Editing a nanobody against an MSMEG_0570 family protein

The target, an MSMEG_0570 family protein from an unclassified Picosynechococcus: MPAVTFDIVWPDGSQDQFYSPSTVVHDYFQAGQYYGLTDFVHRSQTALTLASKRVEQRYGRPCSLALKQLQYIEQKANKFTDQPKAQVRILADDTEFD

The starting binder, a nanobody: QVQLVESGGGVVQPGRSLRLSCAASGSIDIINIMGWYRQAPGKQRELVASIPVYLRLTNYADSVKGRFTISRDNSKNTMYLQMNSLKPEDTAVYYCYAAQLVDPKGPYLDYYKYWGQGTQVTVSS

The two are predicted to dock like this:
């Protein structure tokens, strides 16, 4: 499965690259869309877990990069839990479809 | 398939404490939220507390704030409800629940909920 990458903007304006080992992430996020903090985290958790399971089904092991991504998202998102209207934006970037 | 098993209920005097546990098993890796509901005799089931798996955004019913604390032990897939300063009004069957995101394409998050069998908490005066 081709890996998917796209950029995101956190509520403080900082940018990160979102990595997924599977295109299943396209079911959970749309380019250009804003997601509330809880919404973003729940979609990320579900999408990356499913992506890791697809890797495990093909290669016999979970995807360590997907699990590291989840750990990073947990750390970063929890910096914004005191902001009731915090949003994360998915950037519209053609590289996200590689 | 998620299975939830509660424990820790019982009969206690007002002002005392209980700790409820909820052990989760099965396909638990895609569970987004866990928490507790309760149902008192003659009342509808009400949310007591909830905790997202990856966010430190616990929610509590107003009637339990400052007295109850929800927590999770990631290593054991177990959730806890510490219930302090118990009142007769806390008497209810307490249900553990777990919620899983099921439809990512709608404008709102849509969750499927799994429920435990419930554990009785009785606070007798």
């Amino acid at each position: 499965m081709p890996a998917v990458t796209f950029d995101i903007v956190w509520p403080d304006g900082s940018q990160d690259q979102f990595y997924s080992p599977s295109t299943v992430v396209h079911d959970y996020f749309q380019a250009g869309q804003y997601y509330g903090l809880t919404d973003f985290v729940h979609r990320s958790q579900t999408a990356l877990t499913l992506a890791s399971k697809r890797v495990e089904q093909r290669y016999g092991r979970p995807c360590s990069l997907a699990l590291k991504q989840l750990q990073y998202i947990e750390q970063k998102a929890n910096k914004f839990t005191d902001q009731p209207k915090a949003q994360v934006r998915i950037l519209a970037d053609d590289t996200e479809f590689d | 398939q998620v299975q939830l098993v509660e424990s820790g209920g019982g009969v206690v005097q007002p002002g005392r404490s209980l700790r409820l546990s909820c052990a989760a098993s099965g396909s638990i890796d895609i569970i987004n939220i866990m928490g507790w509901y309760r149902q008192a005799p003659g009342k509808q089931r009400e949310l007591v507390a909830s905790i997202p798996v990856y966010l430190r955004l616990t929610n509590y019913a107003d009637s339990v704030k400052g007295r109850f604390t929800i927590s999770r032990d990631n290593s054991k897939n177990t959730m806890y409800l510490q219930m302090n300063s118990l009142k007769p009004e806390d008497t209810a069957v307490y249900y553990c629940y777990a919620a899983q995101l099921v439809d990512p394409k709608g404008p709102y998050l849509d969750y499927y909920k799994y429920w435990g069998q419930g554990t009785q908490v009785t606070v007798s005066s």

The site is mostly helical. The binder's CDR1 loop lies along target H42, Q45, T46, T49 and K53, CDR2 reaches from target T38 and V41 across to E74, A77, N78 and T81, and CDR3 meets target Y28, D39, H42 and R43. Numbering runs sequentially along each chain, with no antibody scheme. Every structure and effect here comes from comparing computed predictions, and nothing is measured.

1. Binder R56 lies against target N78 and hydrogen-bonds to it through the backbone. Judge the R56Q mutant: does predicted binding drop? No, it holds about steady. Glutamine keeps both interactions, which suggests that arginine's charge matters little here. The starting design remains the best design so far.

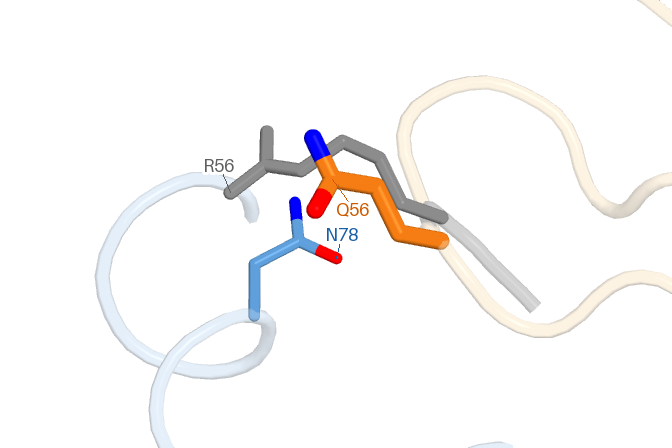
R56Q beside target N78, with the old side chain gray, the new one orange and target residues blue. Here and below, any dashes link polar atoms that lie close in one sampled model; the text goes by what most predictions agree on, which may be fewer bonds.

2. Binder V53 grazes target Q45, and binder Y111 hydrogen-bonds to target H42. What is the predicted outcome of V53I with Y111N? A large reduction, with no reliable placement on the target. The shorter asparagine may not reach H42, but this pair cannot tell us which edit is responsible. Neither is kept.

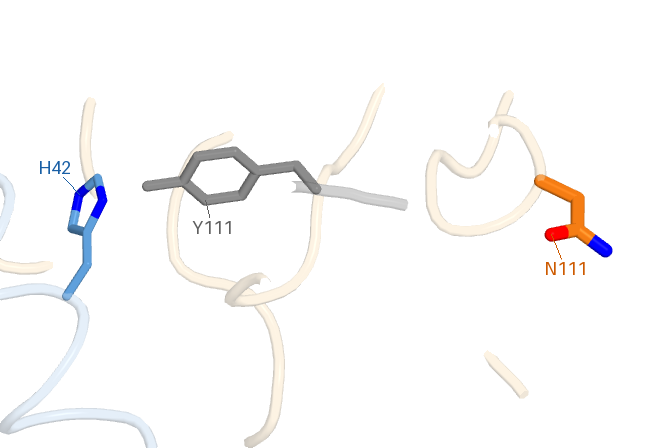
Y111N and target H42.

3. Binder L55 nestles among target T38, V41 and A77. Hypothetically, would L55Y make binding worse or better? Much worse, by prediction, and the complex becomes uncertain. These small target side chains probably form a hollow that suits leucine but cannot hold a long, rigid ring with a hydroxyl. Leucine stays.

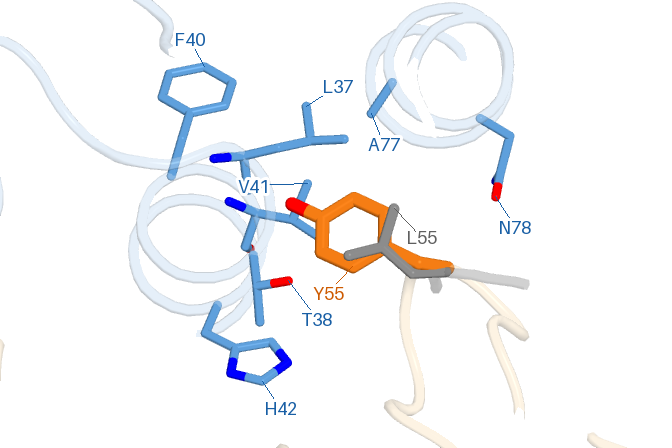
L55Y among target L37, T38, V41 and A77.

4. Binder I33 rests against target H42. Would you expect I33V to help the binder engage? No, it should hinder engagement severely: no dependable pose is predicted. Valine is only one carbon smaller, so the fit against the histidine may be very exact, although this contact hardly explains so large a loss. Isoleucine stays.

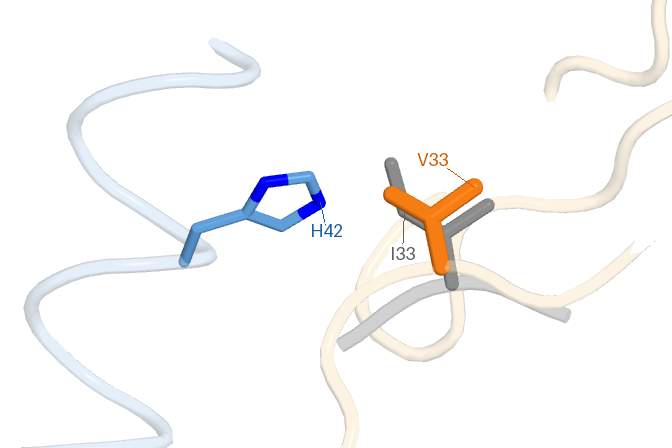
I33V and target H42.

5. Binder I33 is again the residue against target H42, while binder G106 just brushes target R43. Judge I33T with G106W: does modelled binding drop? Yes, steeply, and the binder has no clear position. Threonine shrinks position 33 as valine did and adds polarity, while tryptophan could crowd CDR3. Either might suffice, and both are discarded.

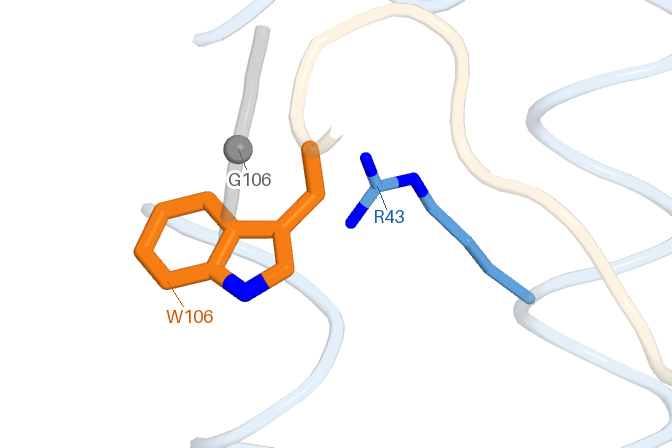
G106W and target R43.

6. Binder P52 lightly touches target H42, and binder R56 lies against target N78. What do P52Q and R56Y together do to predicted binding? They reduce it greatly, leaving the pose unresolved. Position 56 tolerates glutamine, but a ring may be different, and losing proline could loosen CDR2. The two effects cannot be separated, and neither edit is kept.

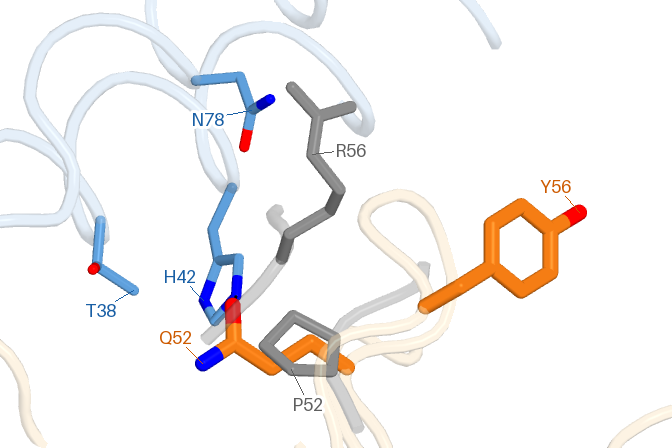
P52Q and R56Y with target T38, H42 and N78.

7. Binder N32 sits against target H42 and hydrogen-bonds to its backbone, as well as to target Q45 and T46. Would N32H make the modelled binder worse or better? Far worse, with no trustworthy complex. A small amide can donate and accept hydrogen bonds in a tight space, and a histidine ring probably cannot match that geometry. Asparagine stays.

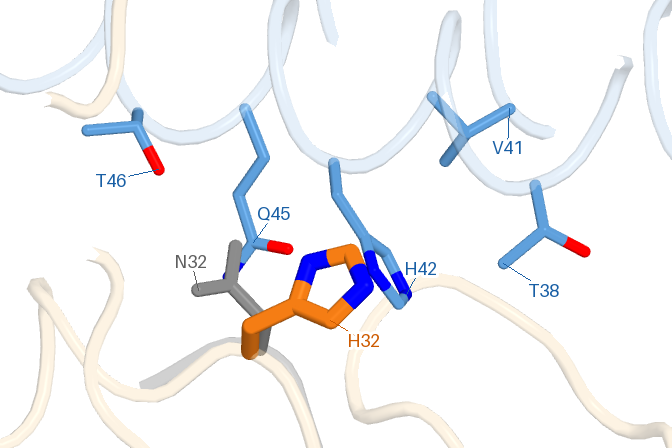
N32H near target H42, Q45 and T46.

8. Binder D29 touches target T49 and forms a salt bridge with target K53, while binder V53 skims target Q45. Should D29W with V53I help engagement? No, it is predicted to hinder it badly, and no pose is convincing. Tryptophan cannot form the salt bridge, a plausible cost, but V53I also appears in the second mutant and may contribute to both losses. Both edits are set aside.

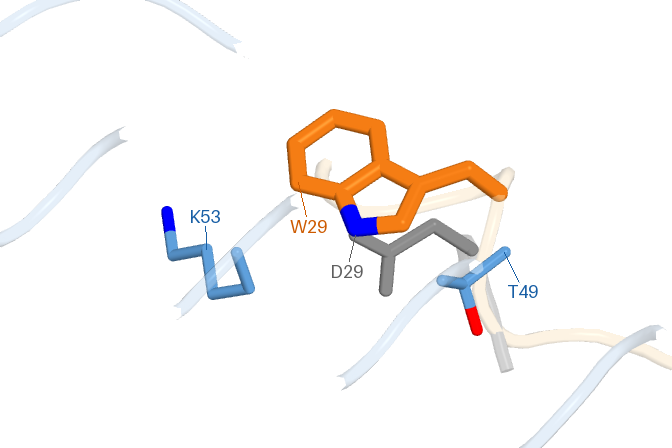
D29W with target T49 and K53.

9. Binder G106 has a faint contact with target R43, and binder Y111 has its hydrogen bond to target H42. Judge G106S with Y111S: does computed binding fall? Yes, sharply, with no settled pose. Serine offers a hydroxyl, but likely too close to the backbone to replace tyrosine's. The edit at 106 clouds that reading, and neither is retained.

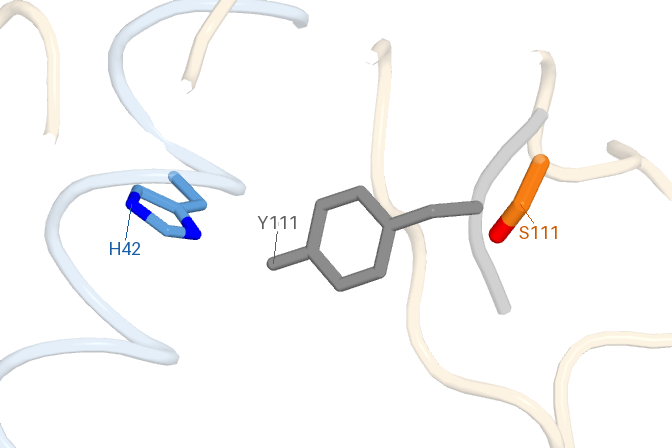
Y111S and target H42.

10. Now binder Y111, the hydrogen-bond partner of target H42, changes alone. What is the predicted outcome of Y111G? A large reduction, and the binder cannot be placed with confidence. Removing this side chain is enough by itself, presumably because the hydrogen bond and the ring that positions it both vanish. Tyrosine stays.

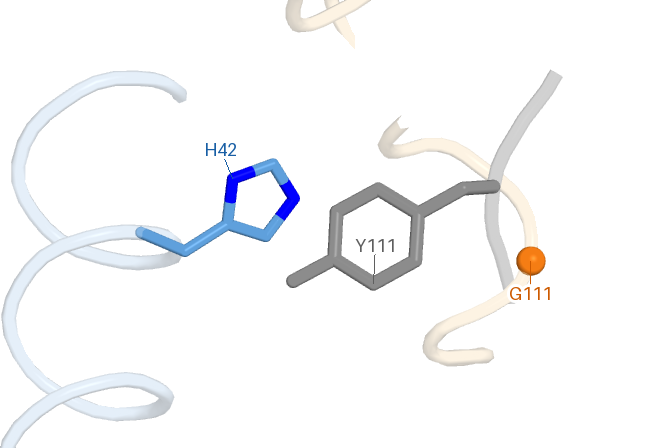
Y111G and target H42.

11. Binder D103, in CDR3, makes no consistent contact with the target. Hypothetically, would D103G make binding worse or better? Better, in the prediction. The glycine backbone hydrogen-bonds to target Y28, and binder L55 gains contact with target L37. Glycine may let the loop settle closer, or simply remove an unhelpful charge. This mutant becomes the best design so far.

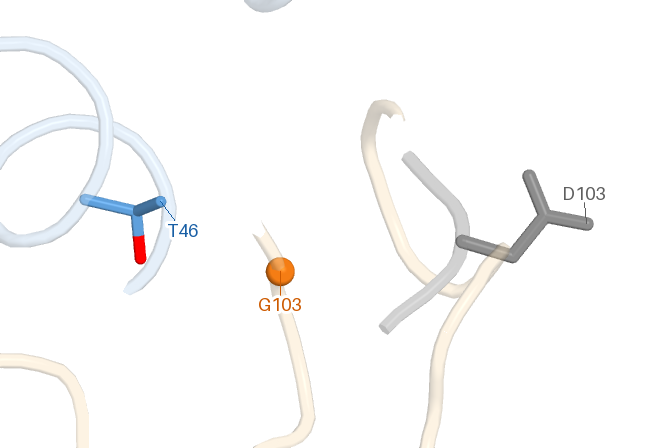
D103G and target T46.

12. Binder I30 touches target T49. Binder Y54 lies across target Q45, L70 and E74, with a backbone hydrogen bond to target N78. Would you expect I30T with Y54E to help? No, the pair should hinder engagement greatly, and the predicted pose is unreliable. Glutamate beside E74 likely brings repulsion, though the lost nonpolar bulk at 30 may also count. Neither edit goes forward.

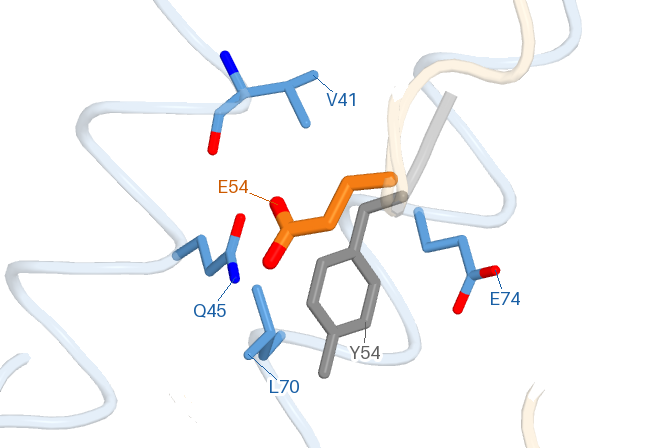
Y54E near target Q45, L70 and E74.

13. Binder G103 has its backbone hydrogen bond to target Y28, and in this design binder Y108 rests on target D39 and hydrogen-bonds to it. Judge G103F with Y108G: does predicted binding drop? Yes, it drops. Phenylalanine leans on Y28 without the hydrogen bond, while G108 leaves D39 and only grazes target R43. The new ring contact apparently does not repay the combined losses, so both edits are dropped.

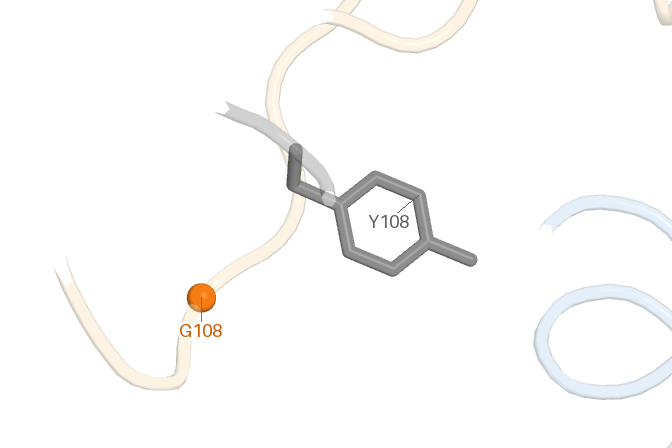
A close view of Y108G, with no target residue near enough to draw.

14. Binder V53 now brushes target E74, and binder Y54 still spans target Q45, L70 and E74. What is the modelled outcome of V53T with Y54R? An improvement. Threonine hydrogen-bonds to Q45. Arginine keeps tyrosine's contacts, including the backbone bond to target N78, and adds a salt bridge with E74. Binder L101 also gains target T46. Both new side chains seem to complement their polar neighbours, though neither earns sole credit. Both join D103G in the best design so far.

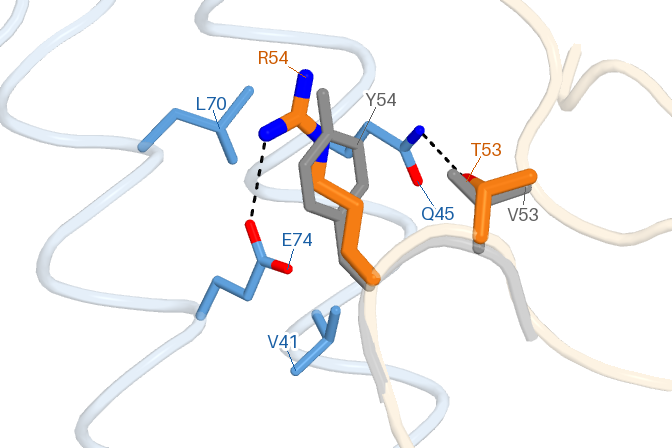
V53T and Y54R with target Q45, L70 and E74.

15. Binder N32 hydrogen-bonds to target Q45, T46 and the H42 backbone, while binder L57 lightly touches target T38 and T81. Would N32D with L57G be worse or better? Much worse, as computed, with no credible pose. Aspartate has asparagine's shape but lacks its hydrogen-bond donor, which may break the network. Glycine could also loosen CDR2, so the cause is uncertain. Neither is kept.

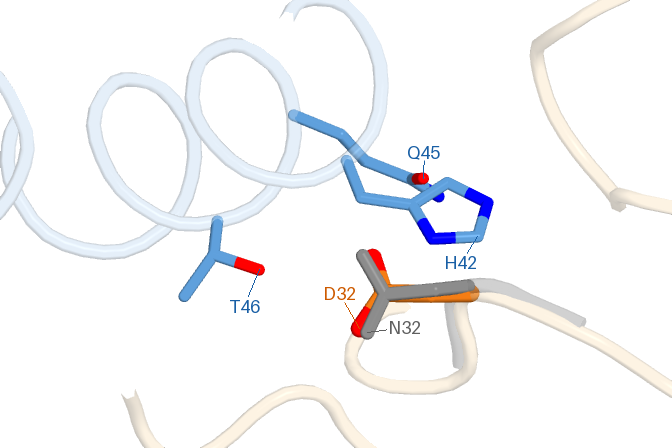
N32D near target H42, Q45 and T46.

16. Binder R56 still contacts target N78. Binder P104 rests on target Y28 and makes a backbone hydrogen bond to target R43. Would you expect R56K with P104A to help? Yes, the prediction says it should. Lysine preserves the N78 interactions, and alanine keeps Y28 but loses the bond to R43. These contacts do not explain the gain, though freeing CDR3 from proline might contribute. Both edits enter the best design so far.

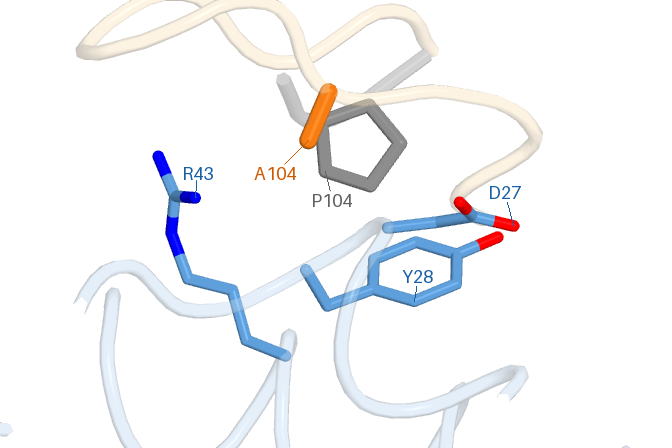
P104A with target D27, Y28 and R43.

17. Binder G103 now only skims target Y28. Judge G103D, which restores the original residue: does predicted binding drop? Yes, it does. Aspartate again finds no stable partner. Binder I31 loses its backbone hydrogen bond to target Q45, binder R54 slips off Q45, and binder T53 now bonds to Q45 through the backbone instead. Binder L109 gains target D39. Glycine's benefit therefore seems to lie in how the whole binder sits, and it stays.

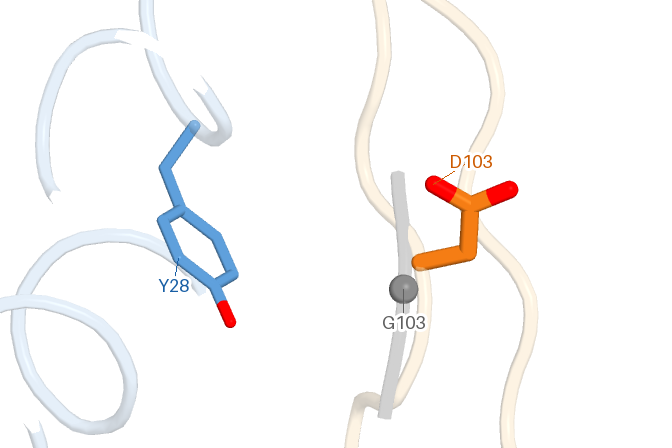
G103D and target Y28.

18. Binder Y111 still hydrogen-bonds to target H42. What is the predicted outcome of Y111D? A large reduction, with no well-defined complex. Aspartate can bond to histidine in principle, but like every other replacement tried here it is shorter than tyrosine and lacks the ring, so reach and shape probably matter. Tyrosine stays.

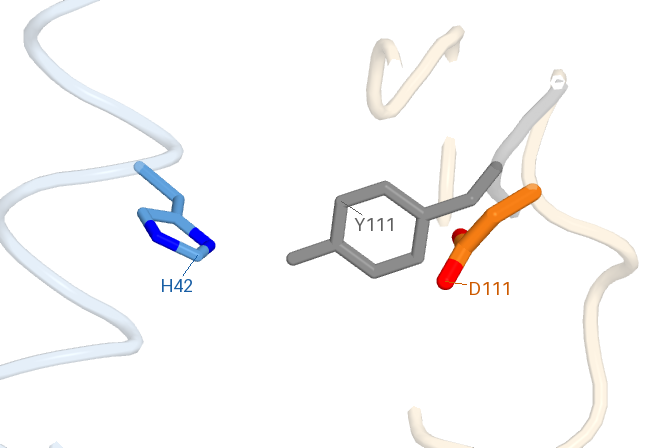
Y111D and target H42.

The best design overall is the sixteenth mutant, carrying V53T, Y54R, R56K, D103G and P104A. It is predicted to bind far better than the start, with a confidently modelled interface: QVQLVESGGGVVQPGRSLRLSCAASGSIDIINIMGWYRQAPGKQRELVASIPTRLKLTNYADSVKGRFTISRDNSKNTMYLQMNSLKPEDTAVYYCYAAQLVGAKGPYLDYYKYWGQGTQVTVSS

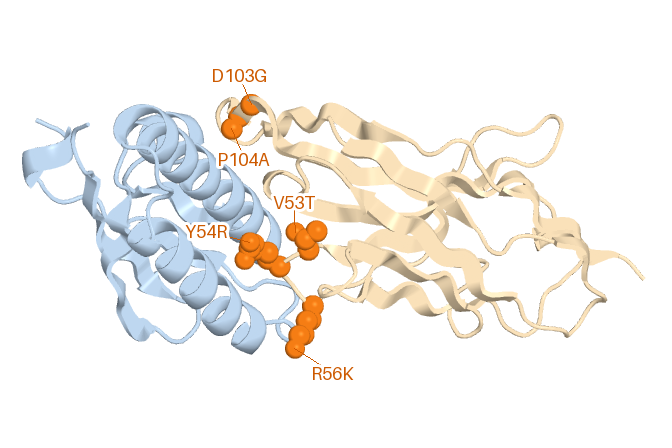
The whole final complex, with the target pale blue, the binder pale orange and the changed side chains as orange spheres.

What does this target want from a binder? The predictions favor a close fit around target H42, Q45 and T46: a small amide at binder position 32, isoleucine at 33 and tyrosine's long, hydroxyl-tipped ring at 111. They also favor leucine at binder 55, against target L37, T38 and A77. Single edits at each of these positions cause large predicted losses, so avoid rings at 32 and 55 and smaller side chains at 33 and 111.

Around that core, the predictions favor complementary polar groups, though the evidence comes from paired edits: threonine at binder 53 for target Q45, arginine at 54 for target E74, and the original aspartate at 29 for target K53. An acid facing E74 is probably best avoided. Binder 56 accepts arginine, glutamine or lysine, all of which keep the backbone bond to target N78. In CDR3, where binder L101 and A104 rest on target Y28, the predictions favor glycine over aspartate at 103.